# Editing a minibinder against a SUKH-3 domain protein

A tyrosine stands out on a helix of the target, a SUKH-3 domain containing protein from Micromonosporaceae. Leucines, a proline and acidic side chains accompany it, while nearby strands and loops add charges of both signs to the site.

Target sequence: MEPRALDPEPGRFPPEVARELAAGGWDPATRAERTEGARRMQEAAEGIPGQQFRQERFPALAAAEEFHGVTSYRSSPGAAQLVRPFDIGSPDGTLYLADPLHELGELVGARMFPLGREGRAEGVLAIDERGRVFALDQGGEWFLGQTLDEALVALVTGLPAARVRDDGTW

Starting binder sequence: MDEILSARVEITVDMPDNDGELVTIPVVYSAEYIIDEDGNLSAANSNMKVDSSDLANVSKEALLLIVSFKFRKIVRKELGL

The predicted pose of the binder on its target:
């Protein structure tokens, strides 16, 4: 019986983050089982106008191969802001994301792919073709990290998110 | 010397309903806003009015996300930003 103590990749994440992700379904040893989720995420993104993806190793695919289905129910004070629940996976009904994702992608210079949800669907998580991760919500567009690992740390621990400015910087 | 401004916009949103069917939702959205020194638009005291039977069959959270996005784009365009 080892449900809580196993950190499948020690040193990659802070222990608090690794425990939350593992409790939410993160297990690198079951990567093959998530390949179908990765394909569904890619197919959903290819259905968004202007978001056609042809690269086999696009960062969103790699993220889904490792983290698809990972869910955090954490809702607590964080280091700088409130930690809200999130999940990694294709958002249902992706057509409404076409304009926001296209506009953000034009702004930051890289095509944008839907990655998941935050705040019980109040926000959308997105990852671009360079692997950078953003959140989109009613207040605007927010940079979470240069990599998915950084963004997951920020989401679990409540690190500050930088607003994406009109010139594509933060 | 930031001035609180207001705008009222009429927006249409095309989105899937809960059954996956594409619907068009007309929305009247109003908000007060401030544009900061960096050009970022901050809105508050928003109001969204929807007179459509399709509202019951769509995600309100998704609708609000899109409407707020479109509001910011419309306001920035009107101001020449």
């Amino acid at each position: 019986m080892e449900p809580r103590a196993l950190d499948p990749e020690p040193g990659r994440f802070p222990p608090e983050v690794a425990r939350e992700l593992a409790a939410g379904g993160w297990d690198p040893a079951t990567r093959a089982e998530r390949t179908e989720g990765a394909r569904r995420m890619q197919e959903a993104a290819e259905g968004i106008p202007g978001q056609q993806f042809r690269q086999e190793r696009f960062p969103a695919l790699a993220a889904a191969e490792e983290f698809h289905g990972v869910t955090s129910y954490r809702s607590s004070p964080g280091a700088a802001q409130l930690v809200r629940p999130f999940d990694i996976g294709s958002p249902d009904g992706t057509l409404y994301l076409a304009d926001p994702l296209h506009e953000l992608g034009e702004l930051v210079g890289a095509r944008m792919f839907p990655l998941g949800r935050e705040g019980r669907a109040e926000g959308v998580l997105a990852i671009d073709e360079r692997g950078r991760v953003f959140a989109l919500d009613q207040g605007g567009e927010w940079f979470l990290g240069q990599t998915l690992d950084e963004a997951l740390v920020a989401l679990v621990t409540g690190l500050p998110a930088a607003r994406v400015r009109d010139d594509g910087t933060w | 010397m930031d001035e609180i401004l207001s705008a009222r916009v009429e927006i249409t949103v095309d989105m899937p309903d809960n059954d996956g069917e594409l619907v068009t939702i007309p929305v009247v959205y109003s908000a007060e806003y401030i544009i900061d020194e960096d050009g970022n638009l901050s809105a508050a005291n928003s109001n969204m009015k929807v007179d459509s039977s399709d509202l019951a069959n769509v995600s309100k959270e998704a609708l609000l996300l899109i409407v707020s996005f479109k509001f910011r784009k419309i306001v920035r365009k009107e101001l020449g930003l």

All structures and outcomes here are computed rather than measured, so the predicted effects on binding may be mistaken.

Each step edits the current lead, the best design so far, and is compared with it. The binder has 81 residues, and every residue named with a higher number belongs to the target.

## Step 1: Asn40Met

Problem: What happens when a polar asparagine in the binder's third strand becomes methionine?

Solution: Asn40Met ranks far better and becomes the current lead. Asn40 rests against the target's Arg163 alone, whereas Met40 also reaches Arg165 and Asp166. The longer, flexible side chain probably covers more of the nonpolar stems of these charged loop residues. The gain comes even though binder Arg72 now lies near the like-charged Arg163.

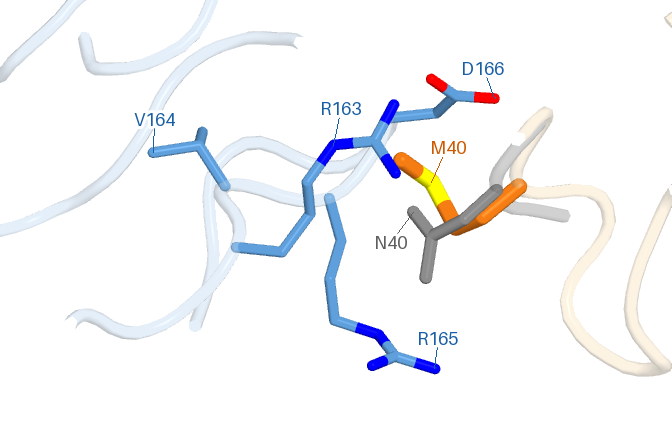
Asn40Met beside target Arg163, Val164, Arg165 and Asp166, with the old side chain gray, the new one orange and the target's residues blue. Dashes in these pictures mark polar contacts in a single prediction; the text goes by what most predictions agree on, which may be fewer bonds.

## Step 2: Ser59Tyr

Problem: How does a tyrosine fare in place of a small serine in a binder loop?

Solution: The design ranks worse. Ser59 has no lasting contact with the target, while Tyr59 leans on Tyr96 and hydrogen bonds to it. Other contacts rearrange, with Ala62 leaving Tyr96 and Ile66 leaving Pro100, which may cost more than the new ring provides.

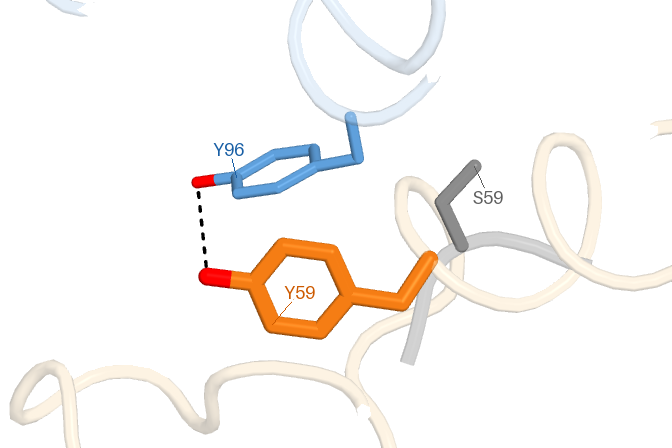
Ser59Tyr near target Tyr96, with the old binder laid onto the new pose.

## Step 3: Leu64Gln

Problem: What follows when a leucine on the binder's helix becomes a polar glutamine?

Solution: Leu64Gln ranks worse. Both side chains lie against the target's Gln138, but the new amide finds no hydrogen bond there. Partly burying a polar group without a partner is a plausible cost.

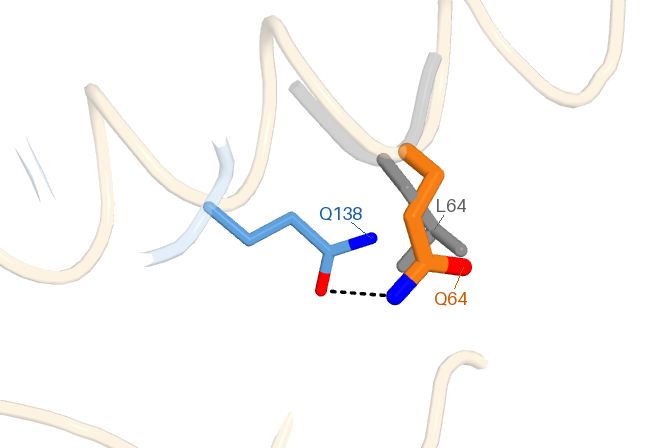
Leu64Gln next to target Gln138.

## Step 4: Ala62Thr

Problem: How does the binder's helix respond when alanine grows into threonine?

Solution: With threonine, it ranks worse. Ala62 sits against the target's Tyr96, but Thr62 gives up that contact and only grazes Gly93. A side chain branched close to the backbone may fit poorly beside the ring, and threonine generally suits helices less well than alanine.

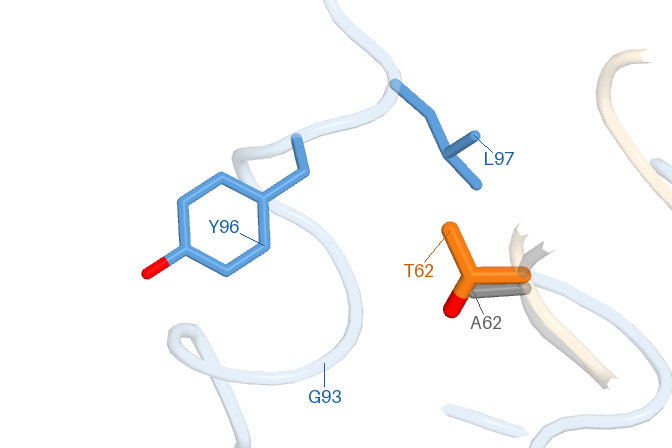
Ala62Thr with target Gly93, Tyr96 and Leu97.

## Step 5: Leu65Phe

Problem: What does an aromatic ring do in place of this helical leucine?

Solution: The edit ranks worse. Leu65 touches the target's Gly123 and Val124, while Phe65 spreads across Tyr96, Leu97, Pro100, Val124, Leu136 and Asp137. The contacts do not explain the result, a reminder that a wider footprint need not be a better fit.

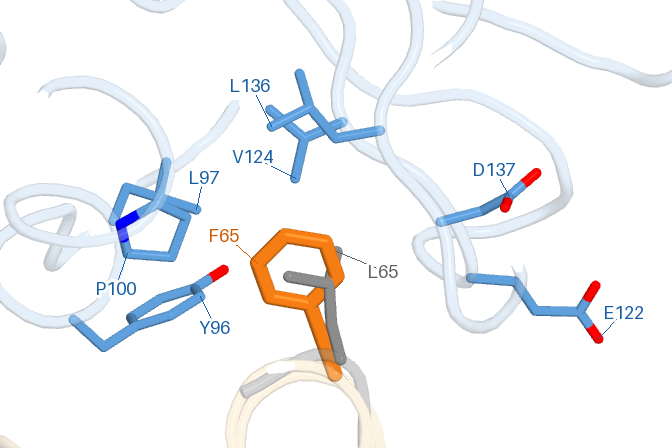
Leu65Phe among target Tyr96, Leu97, Pro100, Val124, Leu136 and Asp137.

## Step 6: Arg72Lys

Problem: What comes of exchanging one positive side chain for another on the binder's helix?

Solution: Lysine ranks worse. Arg72 forms a salt bridge with the target's Glu141 and a hydrogen bond to the backbone of Gln138. Lys72 keeps neither and merely brushes Gly140. Charge alone seems insufficient, and arginine's reach and several hydrogen bond donors probably let it serve both partners.

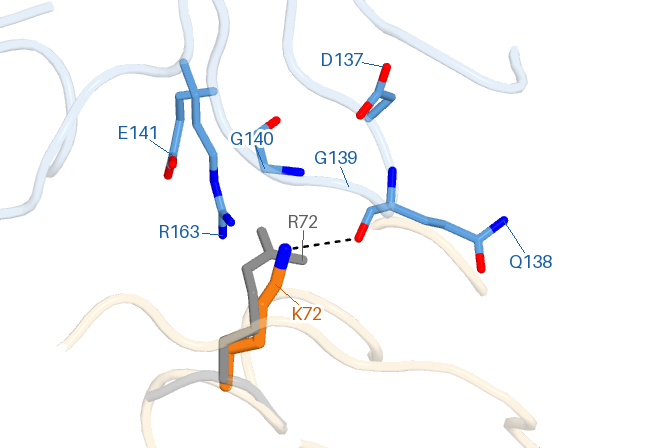
Arg72Lys with target Asp137 through Glu141 and Arg163.

## Step 7: Arg72Leu

Problem: What if the same arginine becomes an uncharged leucine?

Solution: Arg72Leu ranks far worse. The binder cannot be placed reliably on the target, so its new contacts are unknown. Leucine would remove any repulsion from Arg163, but it cannot supply the polar bonds to Gln138 and Glu141, which appear to matter much more.

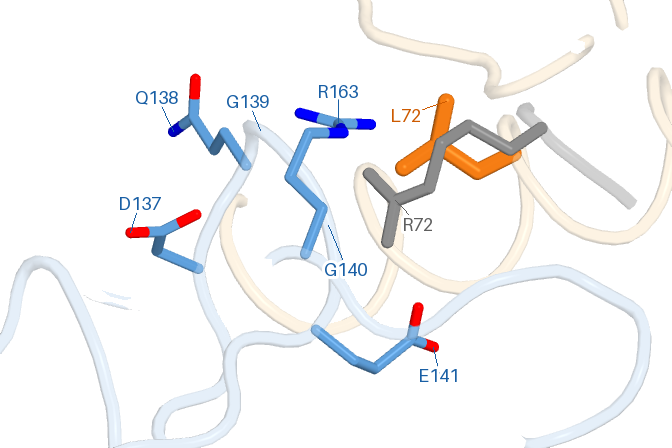
Arg72Leu with target Asp137 through Glu141 and Arg163.

## Step 8: Arg76Leu

Problem: How does leucine fare in place of the arginine one turn further along the helix?

Solution: This design ranks far worse. Arg76 makes a salt bridge with the target's Asp166, which Leu76 scarcely reaches. Ile66 also loses Pro100, and Phe69 loses Asp99. A shorter, nonpolar side chain offers a carboxylate little, so the missing charge pair is a likely cause.

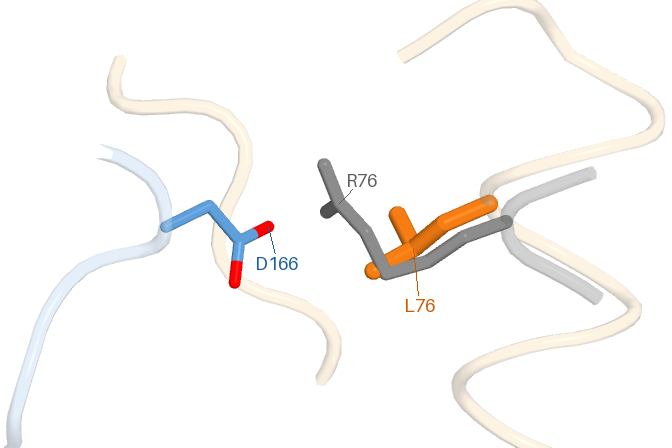
Arg76Leu opposite target Asp166.

## Step 9: Glu61Thr

Problem: What is the effect of replacing a glutamate early in the binder's helix with threonine?

Solution: Glu61Thr ranks worse. Glu61 lies along the target's Ala121 and Glu122, whereas Thr61 hydrogen bonds to the backbone of Ala121. Neighboring Ala62 comes away from Tyr96. The new bond apparently does not repay the lost packing.

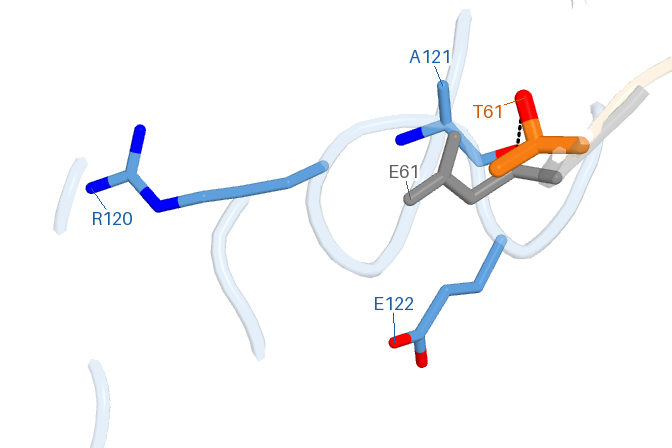
Glu61Thr beside target Arg120, Ala121 and Glu122.

## Step 10: Asp38Tyr

Problem: Where does the design rank when an aspartate in a binder loop becomes tyrosine?

Solution: It ranks worse than the current lead. Asp38 nestles against the target's Arg165 in a salt bridge, while Tyr38 finds no consistent partner. A compact negative group seems to suit this arginine better than a large neutral ring.

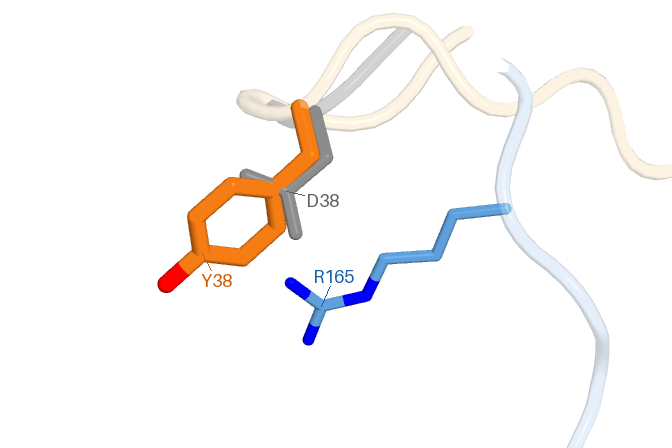
Asp38Tyr with target Arg165.

## Step 11: Arg76Asn

Problem: How does a polar but neutral asparagine do at helix position 76?

Solution: Asparagine ranks worse. The salt bridge to the target's Asp166 becomes a hydrogen bond, and Lys73 stops packing against Glu103. Keeping a polar link may be why the drop is smaller than with leucine, though the full charge pair still comes out ahead.

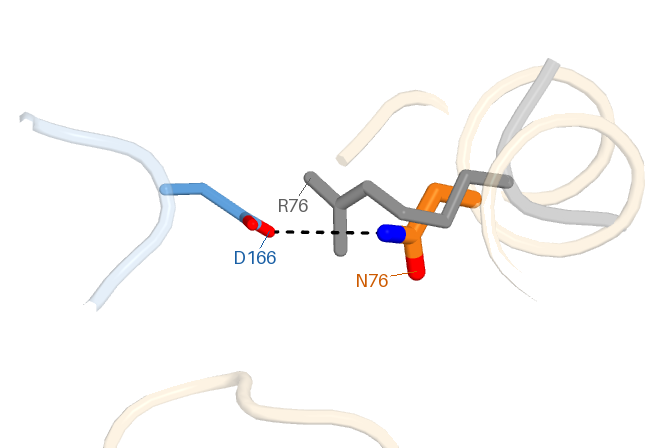
Arg76Asn opposite target Asp166.

## Step 12: Ile66Tyr

Problem: What happens when an isoleucine on the binder's helix becomes tyrosine?

Solution: Ile66Tyr ranks better and joins Asn40Met in the current lead. Tyr66 keeps isoleucine's contacts with the target's Tyr96 and Pro100 and adds a hydrogen bond to Asp99. A ring tipped with a hydroxyl plausibly suits a nonpolar patch with an acidic edge. Elsewhere, Met15 and Pro16 meet Tyr96, and Ala43 forms a hydrogen bond with Gly139, backbone to backbone.

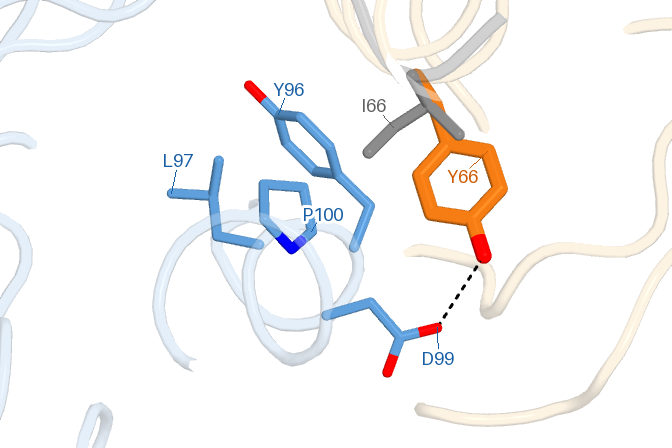
Ile66Tyr with target Tyr96, Leu97, Asp99 and Pro100.

## Step 13: Phe69Lys

Problem: What results from trading an aromatic ring on the helix for a positive charge?

Solution: The trade ranks worse. Phe69 covers the target's Asp99, Pro100 and Glu103. Lys69 packs only against Glu103, though it forms salt bridges with both Glu103 and Glu141, and Lys70 loses its bridge to Asp99. Even among acidic residues, the ring's broad surface seems worth more than added charge.

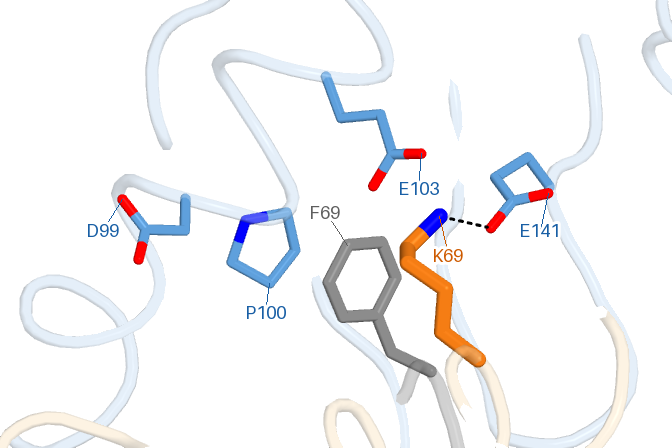
Phe69Lys among target Asp99, Pro100, Glu103 and Glu141.

## Step 14: Leu41Val

Problem: How does a smaller valine fare in place of leucine in the binder's third strand?

Solution: Leu41Val ranks far worse. Both residues hydrogen bond through their backbone to the target's Arg163, so the direct contact does not explain the fall. However, Ala43 loses its backbone bond with Gly139, Pro16 leaves Leu95 and Phe69 leaves Asp99. Leucine may help hold the binder in the shape that presents these contacts.

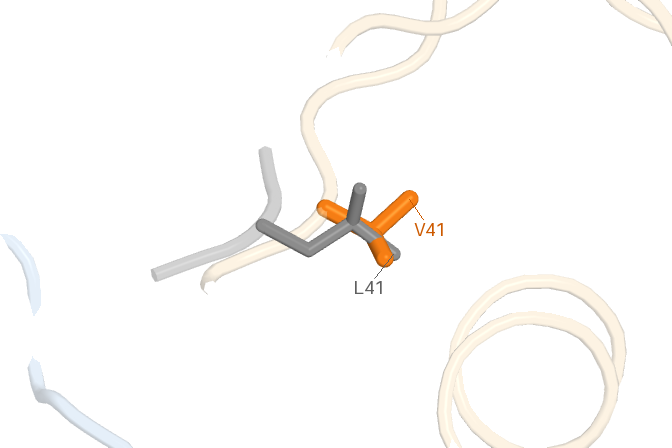
Leu41Val, with no target residue close enough to be drawn.

## Step 15: Leu65Phe

Problem: What does phenylalanine at helix position 65 do now that Tyr66 is its neighbor?

Solution: The design ranks about the same, and the current lead keeps leucine. Leu65 now touches the target's Tyr96, Val124 and Asp137. Phe65 adds Leu97, Pro100 and Leu136, but the salt bridge from Lys70 to Asp99 disappears, so gains and losses may cancel. Comparison with step 5 suggests that an edit's effect depends on its neighbors.

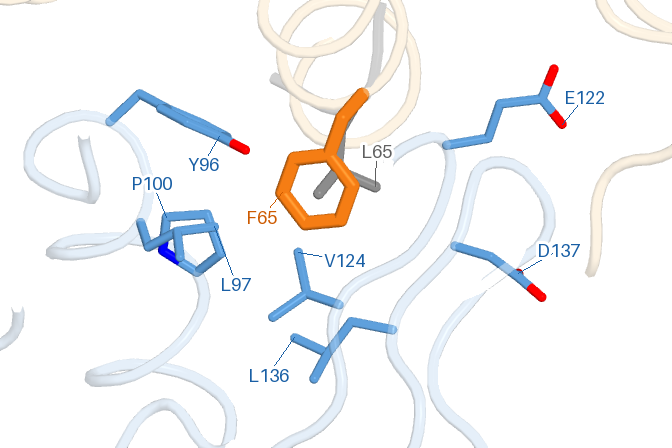
Leu65Phe with target Tyr96, Leu97, Pro100, Val124, Leu136 and Asp137.

## Step 16: Ser68Tyr

Problem: What follows when a serine midway along the binder's helix becomes tyrosine?

Solution: Tyrosine here ranks far worse. Ser68 fits against the target's Gln138, whereas Tyr68 only skims the stretch from Asp137 to Gly140. The binder shifts on the target, and Ala43 loses its backbone bond with Gly139. There is probably too little room for a ring beside this turn.

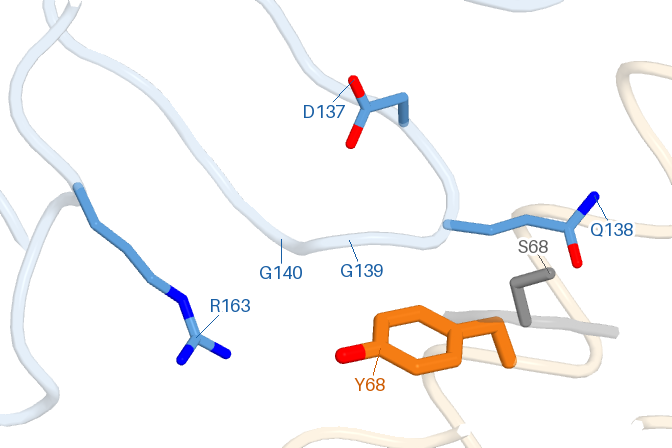
Ser68Tyr with target Asp137 through Gly140 and Arg163.

## Step 17: Leu64Met

Problem: How does methionine compare with leucine at helix position 64?

Solution: The two rank about level, so leucine stays. Each rests against the target's Gln138. Taken with the glutamine of step 3, this suggests that nonpolar character matters more here than exact shape.

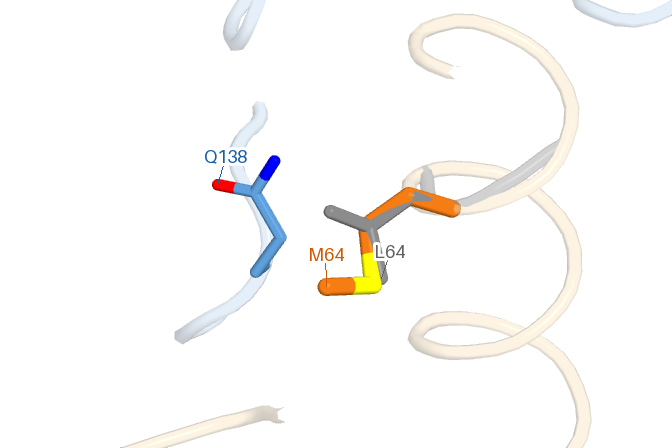
Leu64Met next to target Gln138.

## The resulting design: Asn40Met+Ile66Tyr

The best design overall is Asn40Met+Ile66Tyr. It ranks far better than the starting binder, and its interface is predicted with confidence.

Final sequence: MDEILSARVEITVDMPDNDGELVTIPVVYSAEYIIDEDGMLSAANSNMKVDSSDLANVSKEALLLYVSFKFRKIVRKELGL

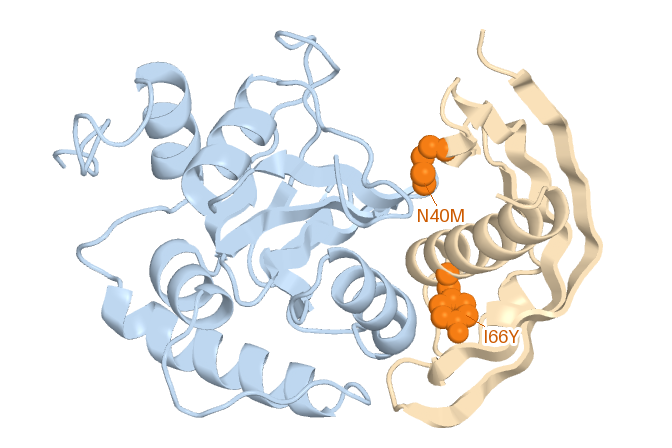
The whole final complex, with the target pale blue, the binder pale orange and the side chains of Asn40Met+Ile66Tyr as orange spheres.

## What this target wants from a binder

The predictions favor a binder helix that combines packing with well-placed charges. Against the target's helix, they favor a small Ala62, a Tyr66 that both packs and hydrogen bonds, and an aromatic Phe69. Arginine is preferred at 72, for Glu141 and the Gln138 backbone, and at 76, for Asp166. Lys70 and Lys73 add modelled salt bridges, though neither is edited here.

Along the target loop from Arg163 to Asp166, the predictions favor an acidic Asp38 and a long, nonpolar Met40, with Leu41 kept beside it. Positions 64 and 65 allow some nonpolar variation, accepting methionine and phenylalanine respectively in the final design.

The predictions argue against bulk at 59 and 68, threonine at 61 or 62, a polar amide at 64, valine at 41, lysine at 69 and shorter replacements for either arginine. They favor edits that add to a position's existing contacts while preserving the salt bridges and backbone bonds around it.